Mutating a nanobody against the sulfurtransferase TusD

Target, TusD from Litorivicinus lipolyticus: MKPYSLLISHESDATALDIARAMQATHQGLYRLFFFQAGVSQLNTNCYPTAGQSMAEQWSDFFAATQVDALACVTSALARGVLDTTQATKLGRHPTLCAGAALGGLGQLADAYEHSRVVHIK

Starting binder, a nanobody: DVQLVESGGGLVHPGGSLRLSCAASGRTSIIIMMGWFRQAPGKDREFVAAIKKIAGNTYYADSVQGRFTISRDNDKNSVYLQMNSLKPEDTAVYYCAARTVGGPADKPSSYAYWGRGTQVTVSS

Folding the sequences together gives this model.
């Protein structure tokens, strides 16, 4: 049985995280989380929360607990100021990508379609 | 199916070094993390180190932090464990493990595939 993956392209609430928690609890598990387009902003540590923890803090807690393969589309991320240490250094800026995620390309999304059941959360 | 084969074990004096290798074959594209566990006589299998295949994040047990380094070569579907400053308490059978889904890095139950192990003996 193939595991699940999530393709996450909307910006602003805990829906994808709630679904990821549910999928992680199944015996099939999570293969990959792929953040695309506006979804990468959920991983930006510079986003100010309106209350409580930011989405980036909540995702980082989940990544630390589960060690899931979590990737943000590099093109989407750069366009929105979501930078890993490497990109931040090249640009003379501070890293903004939350702990436990990495930048990735559409090849890793294609890989997720090949090896898992992808659910798109828009 | 995924098969894992360890190599590089042996006998070494305290303070010495060894480098373990684990080669994966078969359906290696489904692997998201590989790691090392060890089991000493009379003890439970314990976590040593793990590395994410794509992202490259590394995780270490407290007992080996600073002495052991895990690395990967994705072109060869291999991971390596560089073990420095070896101590008698590092004596164990070292197992390579791989997993295809999320889960705690330090739990054997998170890993679906296991090698047969390689013996490391640290003795004066």
């Amino acid at each position: 049985m193939k595991p699940y993956s999530l393709l996450i392209s909307h910006e602003s609430d805990a829906t994808a995280l709630d679904i990821a928690r549910a999928m992680q609890a199944t015996h099939q598990g999570l293969y990959r989380l792929f953040f695309f387009q506006a979804g990468v902003s959920q991983l930006n540590t510079n986003c100010y929360p309106t209350a409580g923890q930011s989405m980036a803090e909540q995702w980082s807690d989940f990544f630390a607990a589960t060690q899931v393969d979590a990737l943000a589309c590099v093109t989407s991320a750069l366009a929105r100021g979501v930078l890993d240490t490497t990109q931040a250094t090249k640009l003379g800026r501070h890293p903004t990508l939350c702990a436990g995620a990495a930048l990735g390309g559409l090849g890793q999304l294609a890989d997720a379609y090949e090896h898992s059941r992808v659910v798109h959360i828009k | 199916d995924v098969q894992l084969v360890e190599s590089g074990g042996g006998l070494v004096h305290p303070g010495g070094s060894l480098r373990l290798s684990c080669a994966a074959s078969g359906r290696t594209s489904i692997i998201i993390m590989m790691g090392w566990f060890r089991q000493a006589p009379g003890k439970d299998r314990e976590f040593v180190a793990a590395i994410k295949k794509i992202a490259g994040n590394t995780y270490y047990a407290d007992s080996v932090q600073g002495r052991f380094t895990i690395s990967r070569d994705n072109d060869k579907n291999s991971v390596y464990l560089q073990m420095n400053s070896l101590k008698p308490e590092d004596t164990a059978v070292y197992y390579c493990a791989a997993r295809t889904v999320g889960g705690p890095a330090d739990k054997p139950s998170s890993y679906a595939y296991w090698g047969r192990g390689t013996q490391v003996t640290v003795s004066s």

The site spans a TusD loop stretch from Gln28 to Tyr31, the run from Ala65 to Leu71, and nearby residues including Pro3, Gln24, Gln108 and His115. All three of the binder's CDR loops reach it. Numbering is sequential along each chain, with no antibody scheme, and mutations always name binder residues. Every structure and every shift in binding here comes from computation, not experiment.

1. Problem: Ile32, in CDR1, rests against the target's Tyr31 and Asp69. Is the Ile32Trp variant predicted to be worse at binding than the starting design?

Solution: Yes, worse. It cannot be placed on the target with confidence, probably because the indole ring is too large for the space beside those two residues.

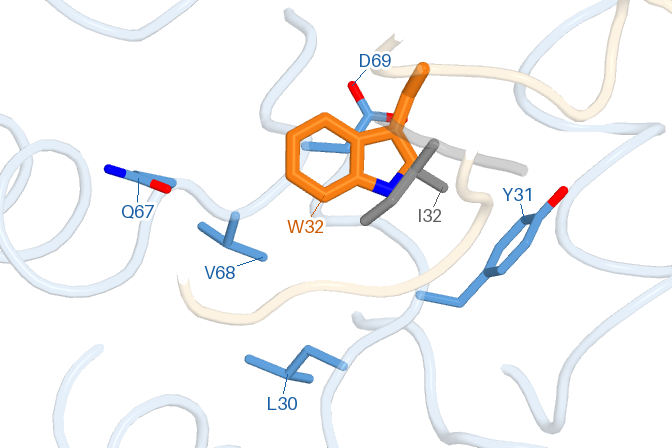
Ile32Trp near the target's Tyr31 and Asp69, with the old side chain gray, the new one orange and target residues blue. Throughout, dashed lines are the polar contacts of just the one model drawn; the text goes by what most predictions agree on, which may be fewer bonds.

2. Problem: Lys52, in CDR2, lies against the target's Gln67 and hydrogen-bonds to the backbone of its Val68 and Gly100. Is Lys52Tyr expected to be harmful or helpful to the complex?

Solution: Harmful. No reliable binding mode emerges. A flexible chain ending in an amine suits backbone carbonyls, and a rigid ring likely cannot reach them in the same way.

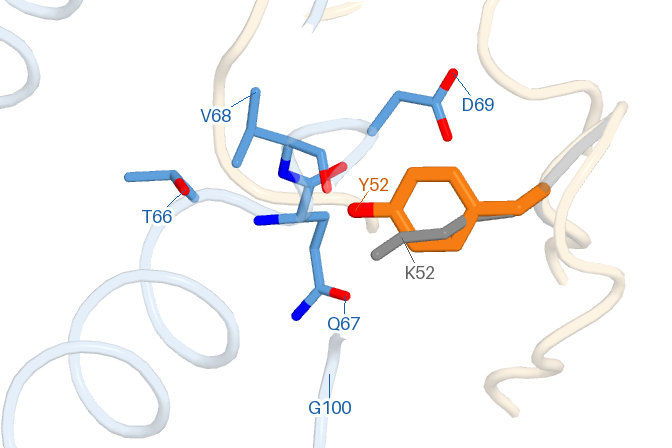
Lys52Tyr, laid onto the earlier design's pose, with the target's Gln67, Val68 and Gly100.

3. Problem: Ile30, in CDR1, touches the target's His115, while the backbone of Gly102, in CDR3, hydrogen-bonds to the target's Gln24 and Leu30. In what direction, if any, would Ile30Val/Gly102Asn move predicted binding?

Solution: Downward. The binder's placement becomes uncertain. Valine may reach His115 less well, or asparagine may crowd a close backbone approach; the pair does not tell us which.

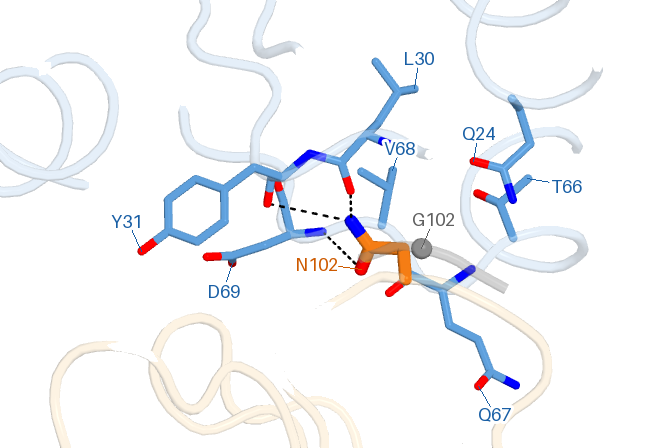
Gly102Asn with the target's Gln24, Leu30 and Val68.

4. Problem: Take Gly102 alone, with its backbone bonds to the target's Gln24 and Leu30. Does Gly102Ile strengthen or weaken the modelled complex?

Solution: It weakens it, leaving no dependable pose. Glycine lets two backbones come very close, and a branched side chain plausibly holds them apart.

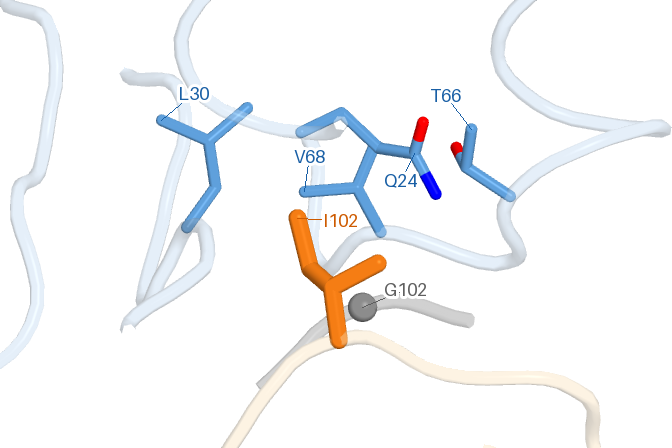
Gly102Ile with the target's Gln24, Leu30 and Val68.

5. Problem: Return to Ile32, against the target's Tyr31 and Asp69. Is Ile32Val predicted to render the binder less effective?

Solution: No, it is about equally effective, and the starting design stays. Valine keeps both contacts, so isoleucine's extra carbon appears to add little.

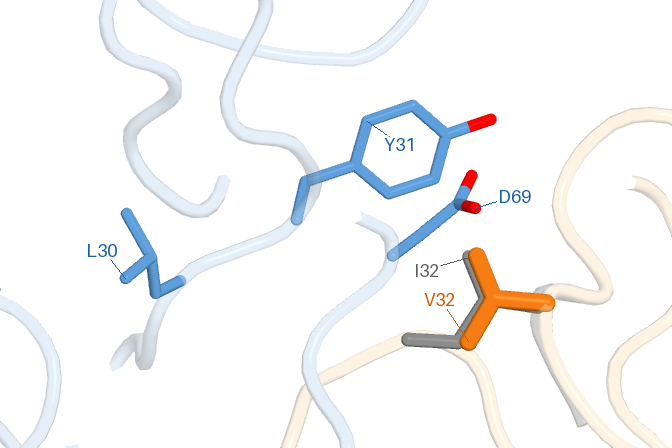
Ile32Val with the target's Tyr31 and Asp69.

6. Problem: Val101, in CDR3, nestles against the target's Pro3, Gly29 and Leu30. Is Val101Leu a neutral change as far as predicted binding goes?

Solution: No, it is detrimental, and the model finds no convincing arrangement. Both residues are hydrophobic, so shape is the likely issue: leucine is longer and branches farther from the backbone.

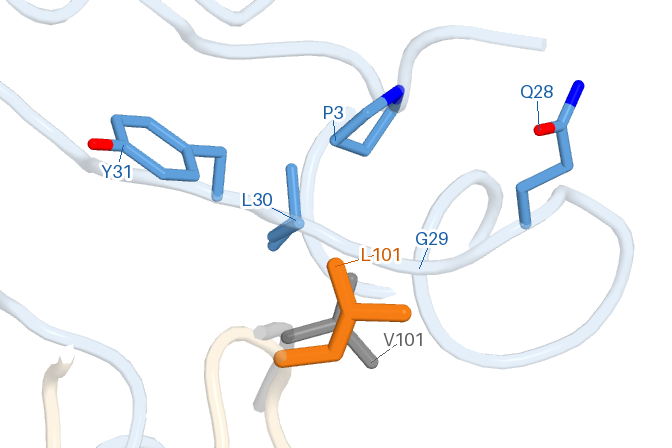
Val101Leu with the target's Pro3, Gly29 and Leu30.

7. Problem: Ser29, in CDR1, hydrogen-bonds to the target's His115 and, through its backbone, to Tyr31. Gly102 bonds to the target's Gln24 and Leu30. Is Ser29Tyr/Gly102Arg computed to bind worse than the best design so far?

Solution: Yes, worse, with no trustworthy pose. Either enlargement could be responsible, though every side chain tried at binder position 102 fits the idea that room there is scarce.

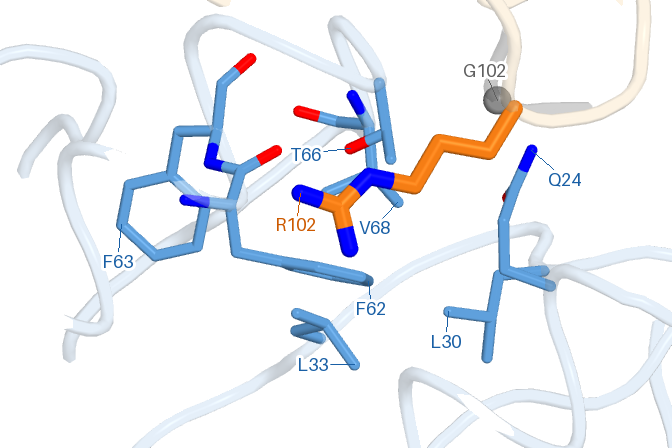
Gly102Arg, laid onto the earlier design's pose, with the target's Gln24, Leu30 and Val68.

8. Problem: Consider Ser29 by itself, bonded to the target's Tyr31 and His115. Is Ser29Pro harmful or helpful to the predicted complex?

Solution: Harmful. The binder no longer settles clearly on the site. Proline restricts the backbone and has no amide hydrogen, so it may distort this part of CDR1.

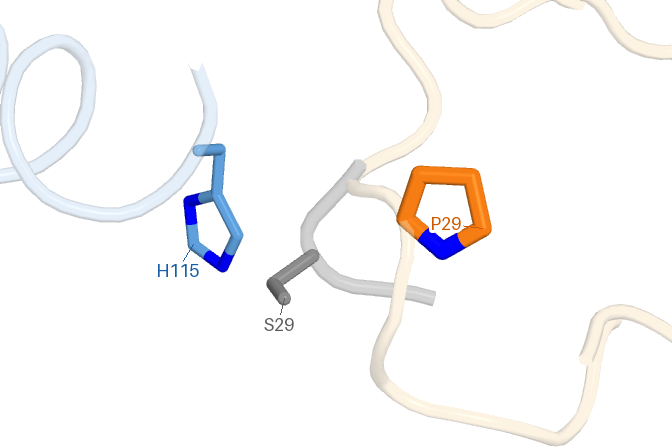
Ser29Pro, laid onto the earlier design's pose, with the target's His115.

9. Problem: Pro104, in CDR3, only grazes the target's Ala65, Thr66 and Gln67. Which way, if at all, is Pro104Glu expected to move binding?

Solution: Downward, and the pose becomes doubtful. Such light contacts do not explain this. Perhaps proline's rigidity holds the neighbouring glycines in position.

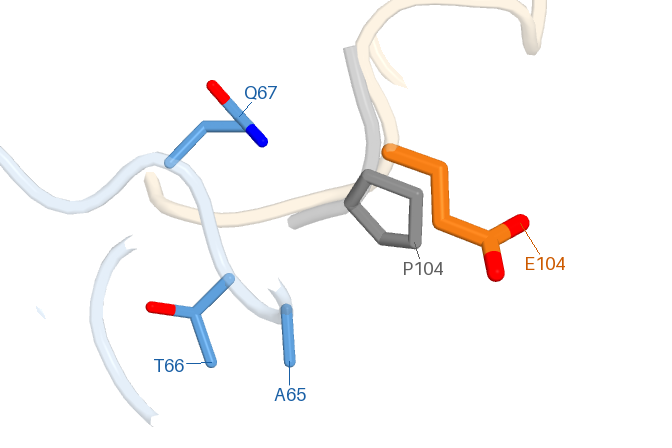
Pro104Glu with the target's Ala65, Thr66 and Gln67.

10. Problem: Ile32 still sits against the target's Tyr31 and Asp69. Does Ile32Thr strengthen or weaken the computed complex?

Solution: It strengthens it, and this variant becomes the best design so far. Threonine keeps both contacts, while the binder's Ser29 loses its backbone bond to Tyr31, so the contacts alone do not explain the gain. Threonine is shaped like valine, which was neutral, suggesting that its hydroxyl is better suited to the charged Asp69 nearby.

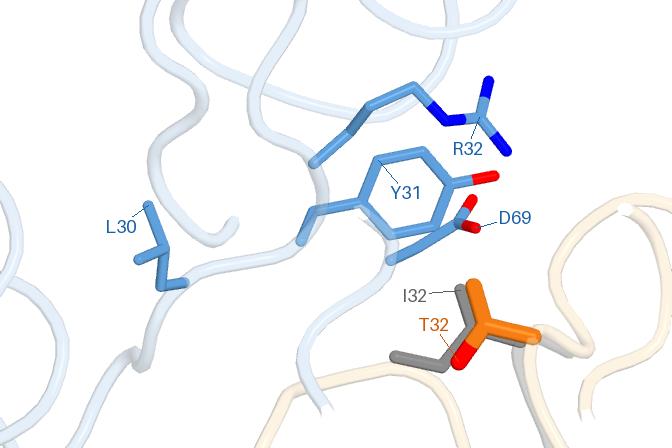
Ile32Thr with the target's Tyr31, Arg32 and Asp69.

11. Problem: The binder's Thr100, in CDR3, just brushes the target's Tyr31. Added to Ile32Thr, is Thr100Val predicted to make the binder less effective?

Solution: No, far more effective, and it is carried forward. Valine now presses against Tyr31, and the binder's Ser29 regains its backbone bond there. The binder's Lys52 loses its bond to the target's Gly100, and its Ala105 loses contact with Gln67. Exchanging a hydroxyl for a methyl probably gives the aromatic ring a better nonpolar partner.

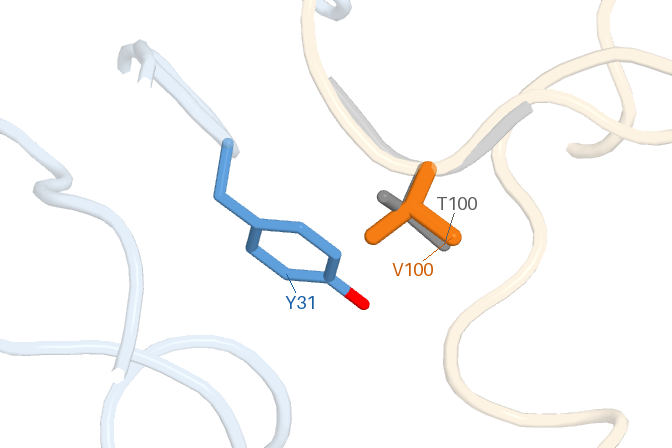
Thr100Val with the target's Tyr31.

12. Problem: Ile54, in CDR2, leans on the target's Leu71 and Gln108. Is Ile54Gly expected to be neutral for binding?

Solution: No, it is strongly detrimental, and no credible pose remains. Removing the side chain presumably strips the hydrophobic cover from Leu71 and may also loosen the loop.

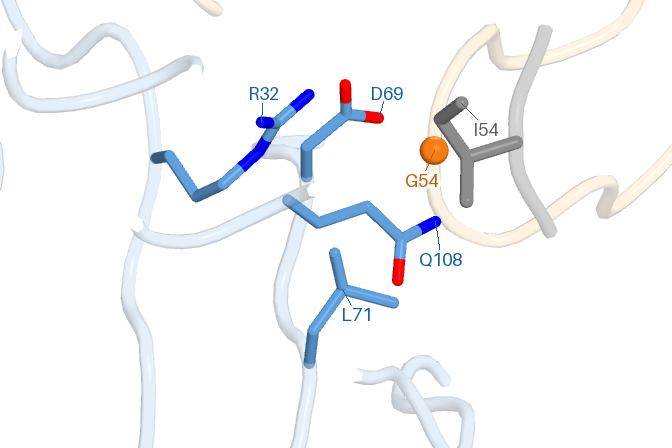
Ile54Gly with the target's Leu71 and Gln108.

13. Problem: Ala55, in CDR2, makes only glancing contact with the target's Ala102. Is Ala55Trp predicted to bind worse than the best design so far?

Solution: Yes, worse. Tryptophan reaches the target's Asp69, Leu71 and Ala102, and the binder's Lys52 gains a bond to the Gln67 backbone. However, the binder's Ile54 comes off Leu71 and Gln108, and its Ser29 loses the backbone bond to Tyr31. The ring seems to displace a neighbour that fitted better.

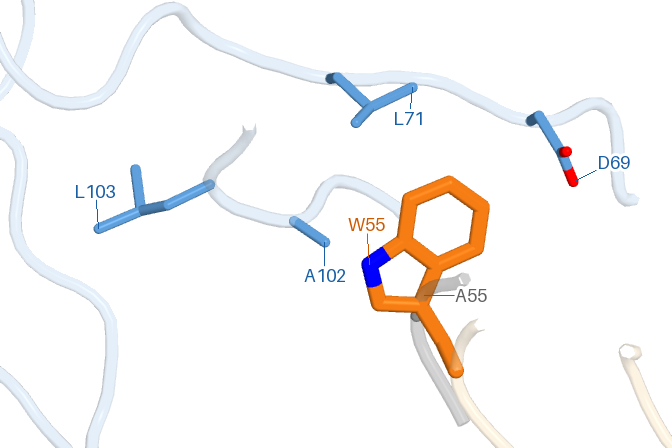
Ala55Trp with the target's Asp69, Leu71 and Ala102.

14. Problem: The binder's Ile30 lies against the target's His115. Is Ile30Pro harmful or helpful to the modelled complex?

Solution: Harmful. Proline still touches His115, and the binder even gains an Arg99 bond to the target's Thr66 backbone and an Ala105 contact with Gln67. But the backbone bond from Ser29 to the target's Tyr31 disappears, a hint that proline bends CDR1 unfavorably.

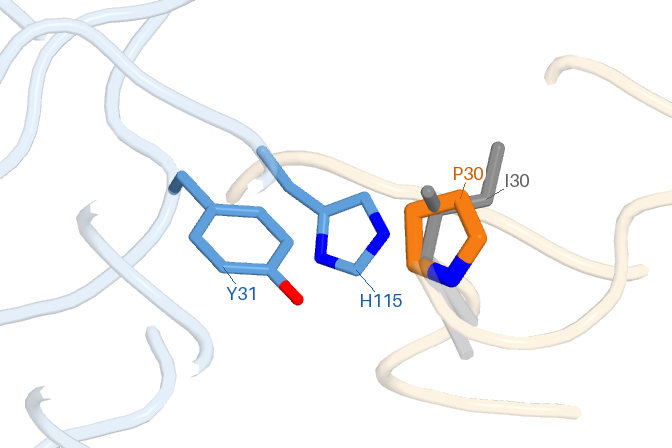
Ile30Pro with the target's Tyr31 and His115.

15. Problem: Ile54 contacts the target's Leu71 and Gln108, while Asn57, also in CDR2, has no lasting contact with the target. In what direction, if any, would Ile54Val/Asn57Thr move predicted binding?

Solution: Upward, and both mutations join the best design so far. Val54 keeps both contacts, and Thr57 stays clear of the target. The binder's Arg27 gains a hydrogen bond to the target's His115, while its Lys52 no longer rests on Gln67. Valine appears large enough to cover Leu71, but neither mutation can be credited separately.

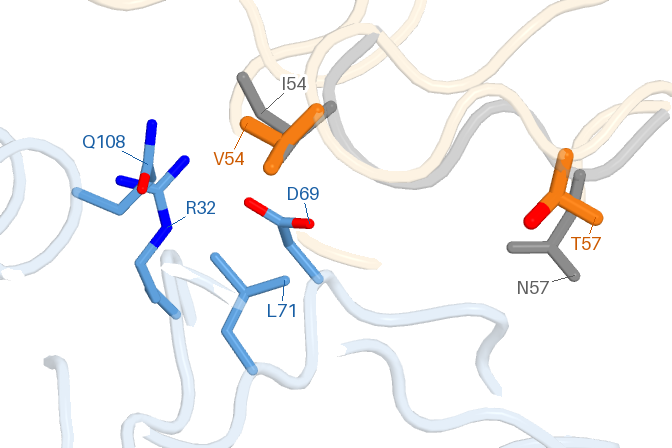
Ile54Val/Asn57Thr with the target's Leu71 and Gln108.

16. Problem: Arg27, in CDR1, now hydrogen-bonds to the target's His115. Is Arg27Ser expected to strengthen or weaken the complex?

Solution: It does neither, and it is not kept. Serine makes no consistent contact with the target, so the arginine's bond probably contributes little.

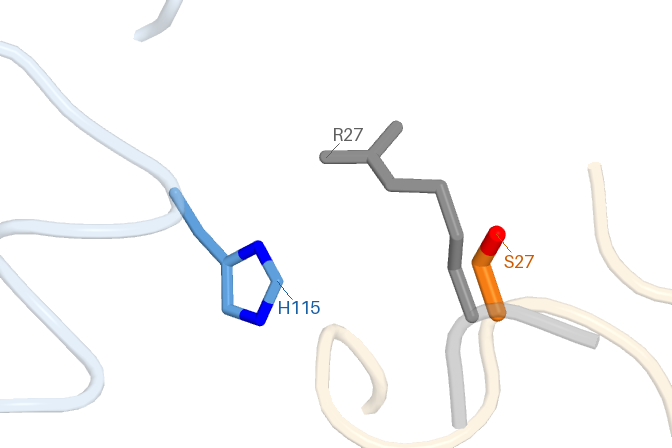
Arg27Ser with the target's His115.

17. Problem: Arg99, in CDR3, hydrogen-bonds to the backbone of the target's Gln67. Does Arg99Phe render the binder less effective in the prediction?

Solution: Yes, less effective. Phenylalanine merely skims the target's Thr66 and Gln67. The likely reason is that its ring cannot donate a hydrogen bond to a backbone carbonyl.

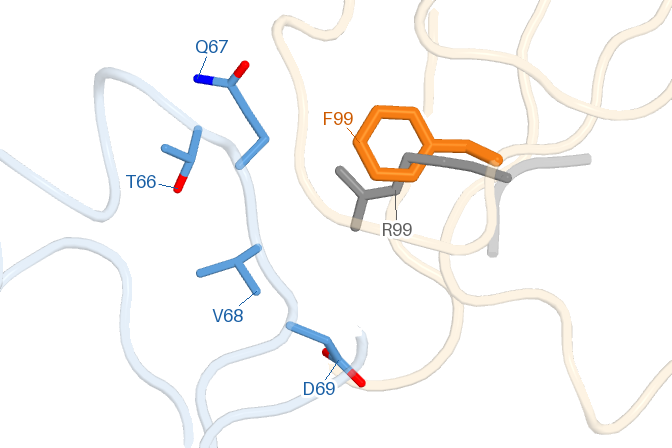
Arg99Phe with the target's Thr66 and Gln67.

18. Problem: Ser29 bonds to the target's Tyr31 and His115, and Gly103, in CDR3, forms a backbone-to-backbone hydrogen bond with the target's Thr66. Is Ser29Ala/Gly103Arg neutral as far as computed binding goes?

Solution: Yes, roughly neutral, and it is not adopted. Ala29 keeps the backbone bond to Tyr31 and touches His115 without bonding to it. Arg103 keeps the Thr66 bond and adds others to the target's Gln24 and Thr26, while the binder's Arg27 loses its bond to His115. Gains and losses may cancel, or each may be small.

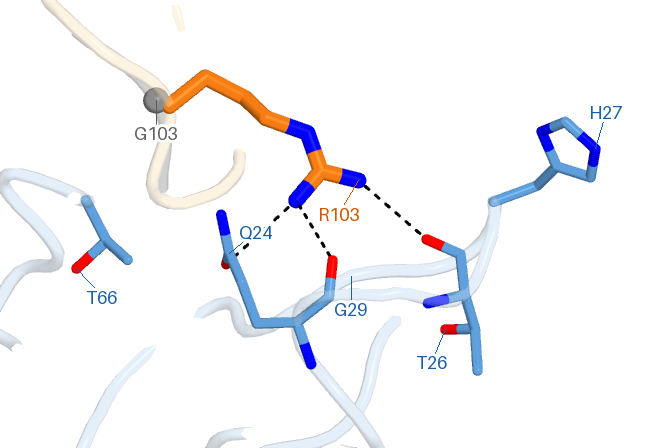
Gly103Arg with the target's Gln24, Thr26 and Thr66.

The best design overall is variant 15, carrying Ile32Thr/Ile54Val/Asn57Thr/Thr100Val. It is predicted to bind far better than the starting design, with a confidently modelled interface.

Final binder: DVQLVESGGGLVHPGGSLRLSCAASGRTSIITMMGWFRQAPGKDREFVAAIKKVAGTTYYADSVQGRFTISRDNDKNSVYLQMNSLKPEDTAVYYCAARVVGGPADKPSSYAYWGRGTQVTVSS

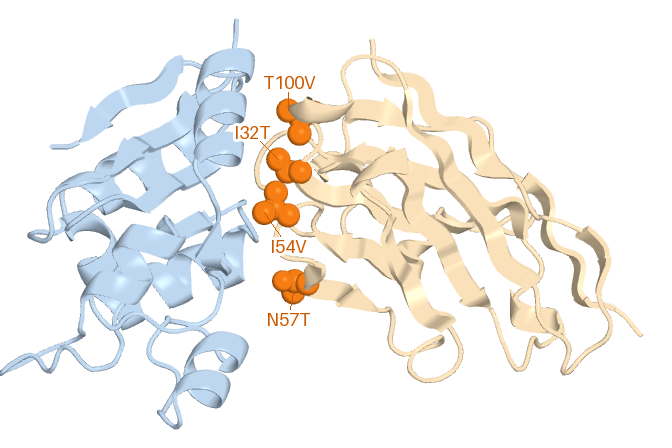
The whole final complex, with the target pale blue, the binder pale orange and the side chains that differ from the start as orange spheres.

What, then, does TusD want from a binder? The predictions favor compact side chains around the target's Tyr31: valine at binder position 100, the largest single gain, and threonine at 32, where Asp69 is also close. They favor valine at 101 against the target's Pro3, Gly29 and Leu30, and a branched hydrophobic residue at 54 over its Leu71.

They also favor hydrogen bonds to the target's backbone. The binder's Lys52 and Arg99 reach Val68 and Gln67 with long, positively charged side chains, while its Gly102 and Gly103 pair backbone to backbone with Leu30 and Thr66. Position 102 is best left as glycine and 104 as proline. A small residue at binder position 29 and isoleucine at 30 suit the target's His115, while positions 27 and 103 appear more forgiving.

The changes to avoid, by these predictions, are aromatic rings at binder positions 32, 52, 55 and 99, proline at 29 or 30, leucine at 101 and glycine at 54. Added contacts do not by themselves improve predicted binding here; the gains all come from small changes in shape or polarity.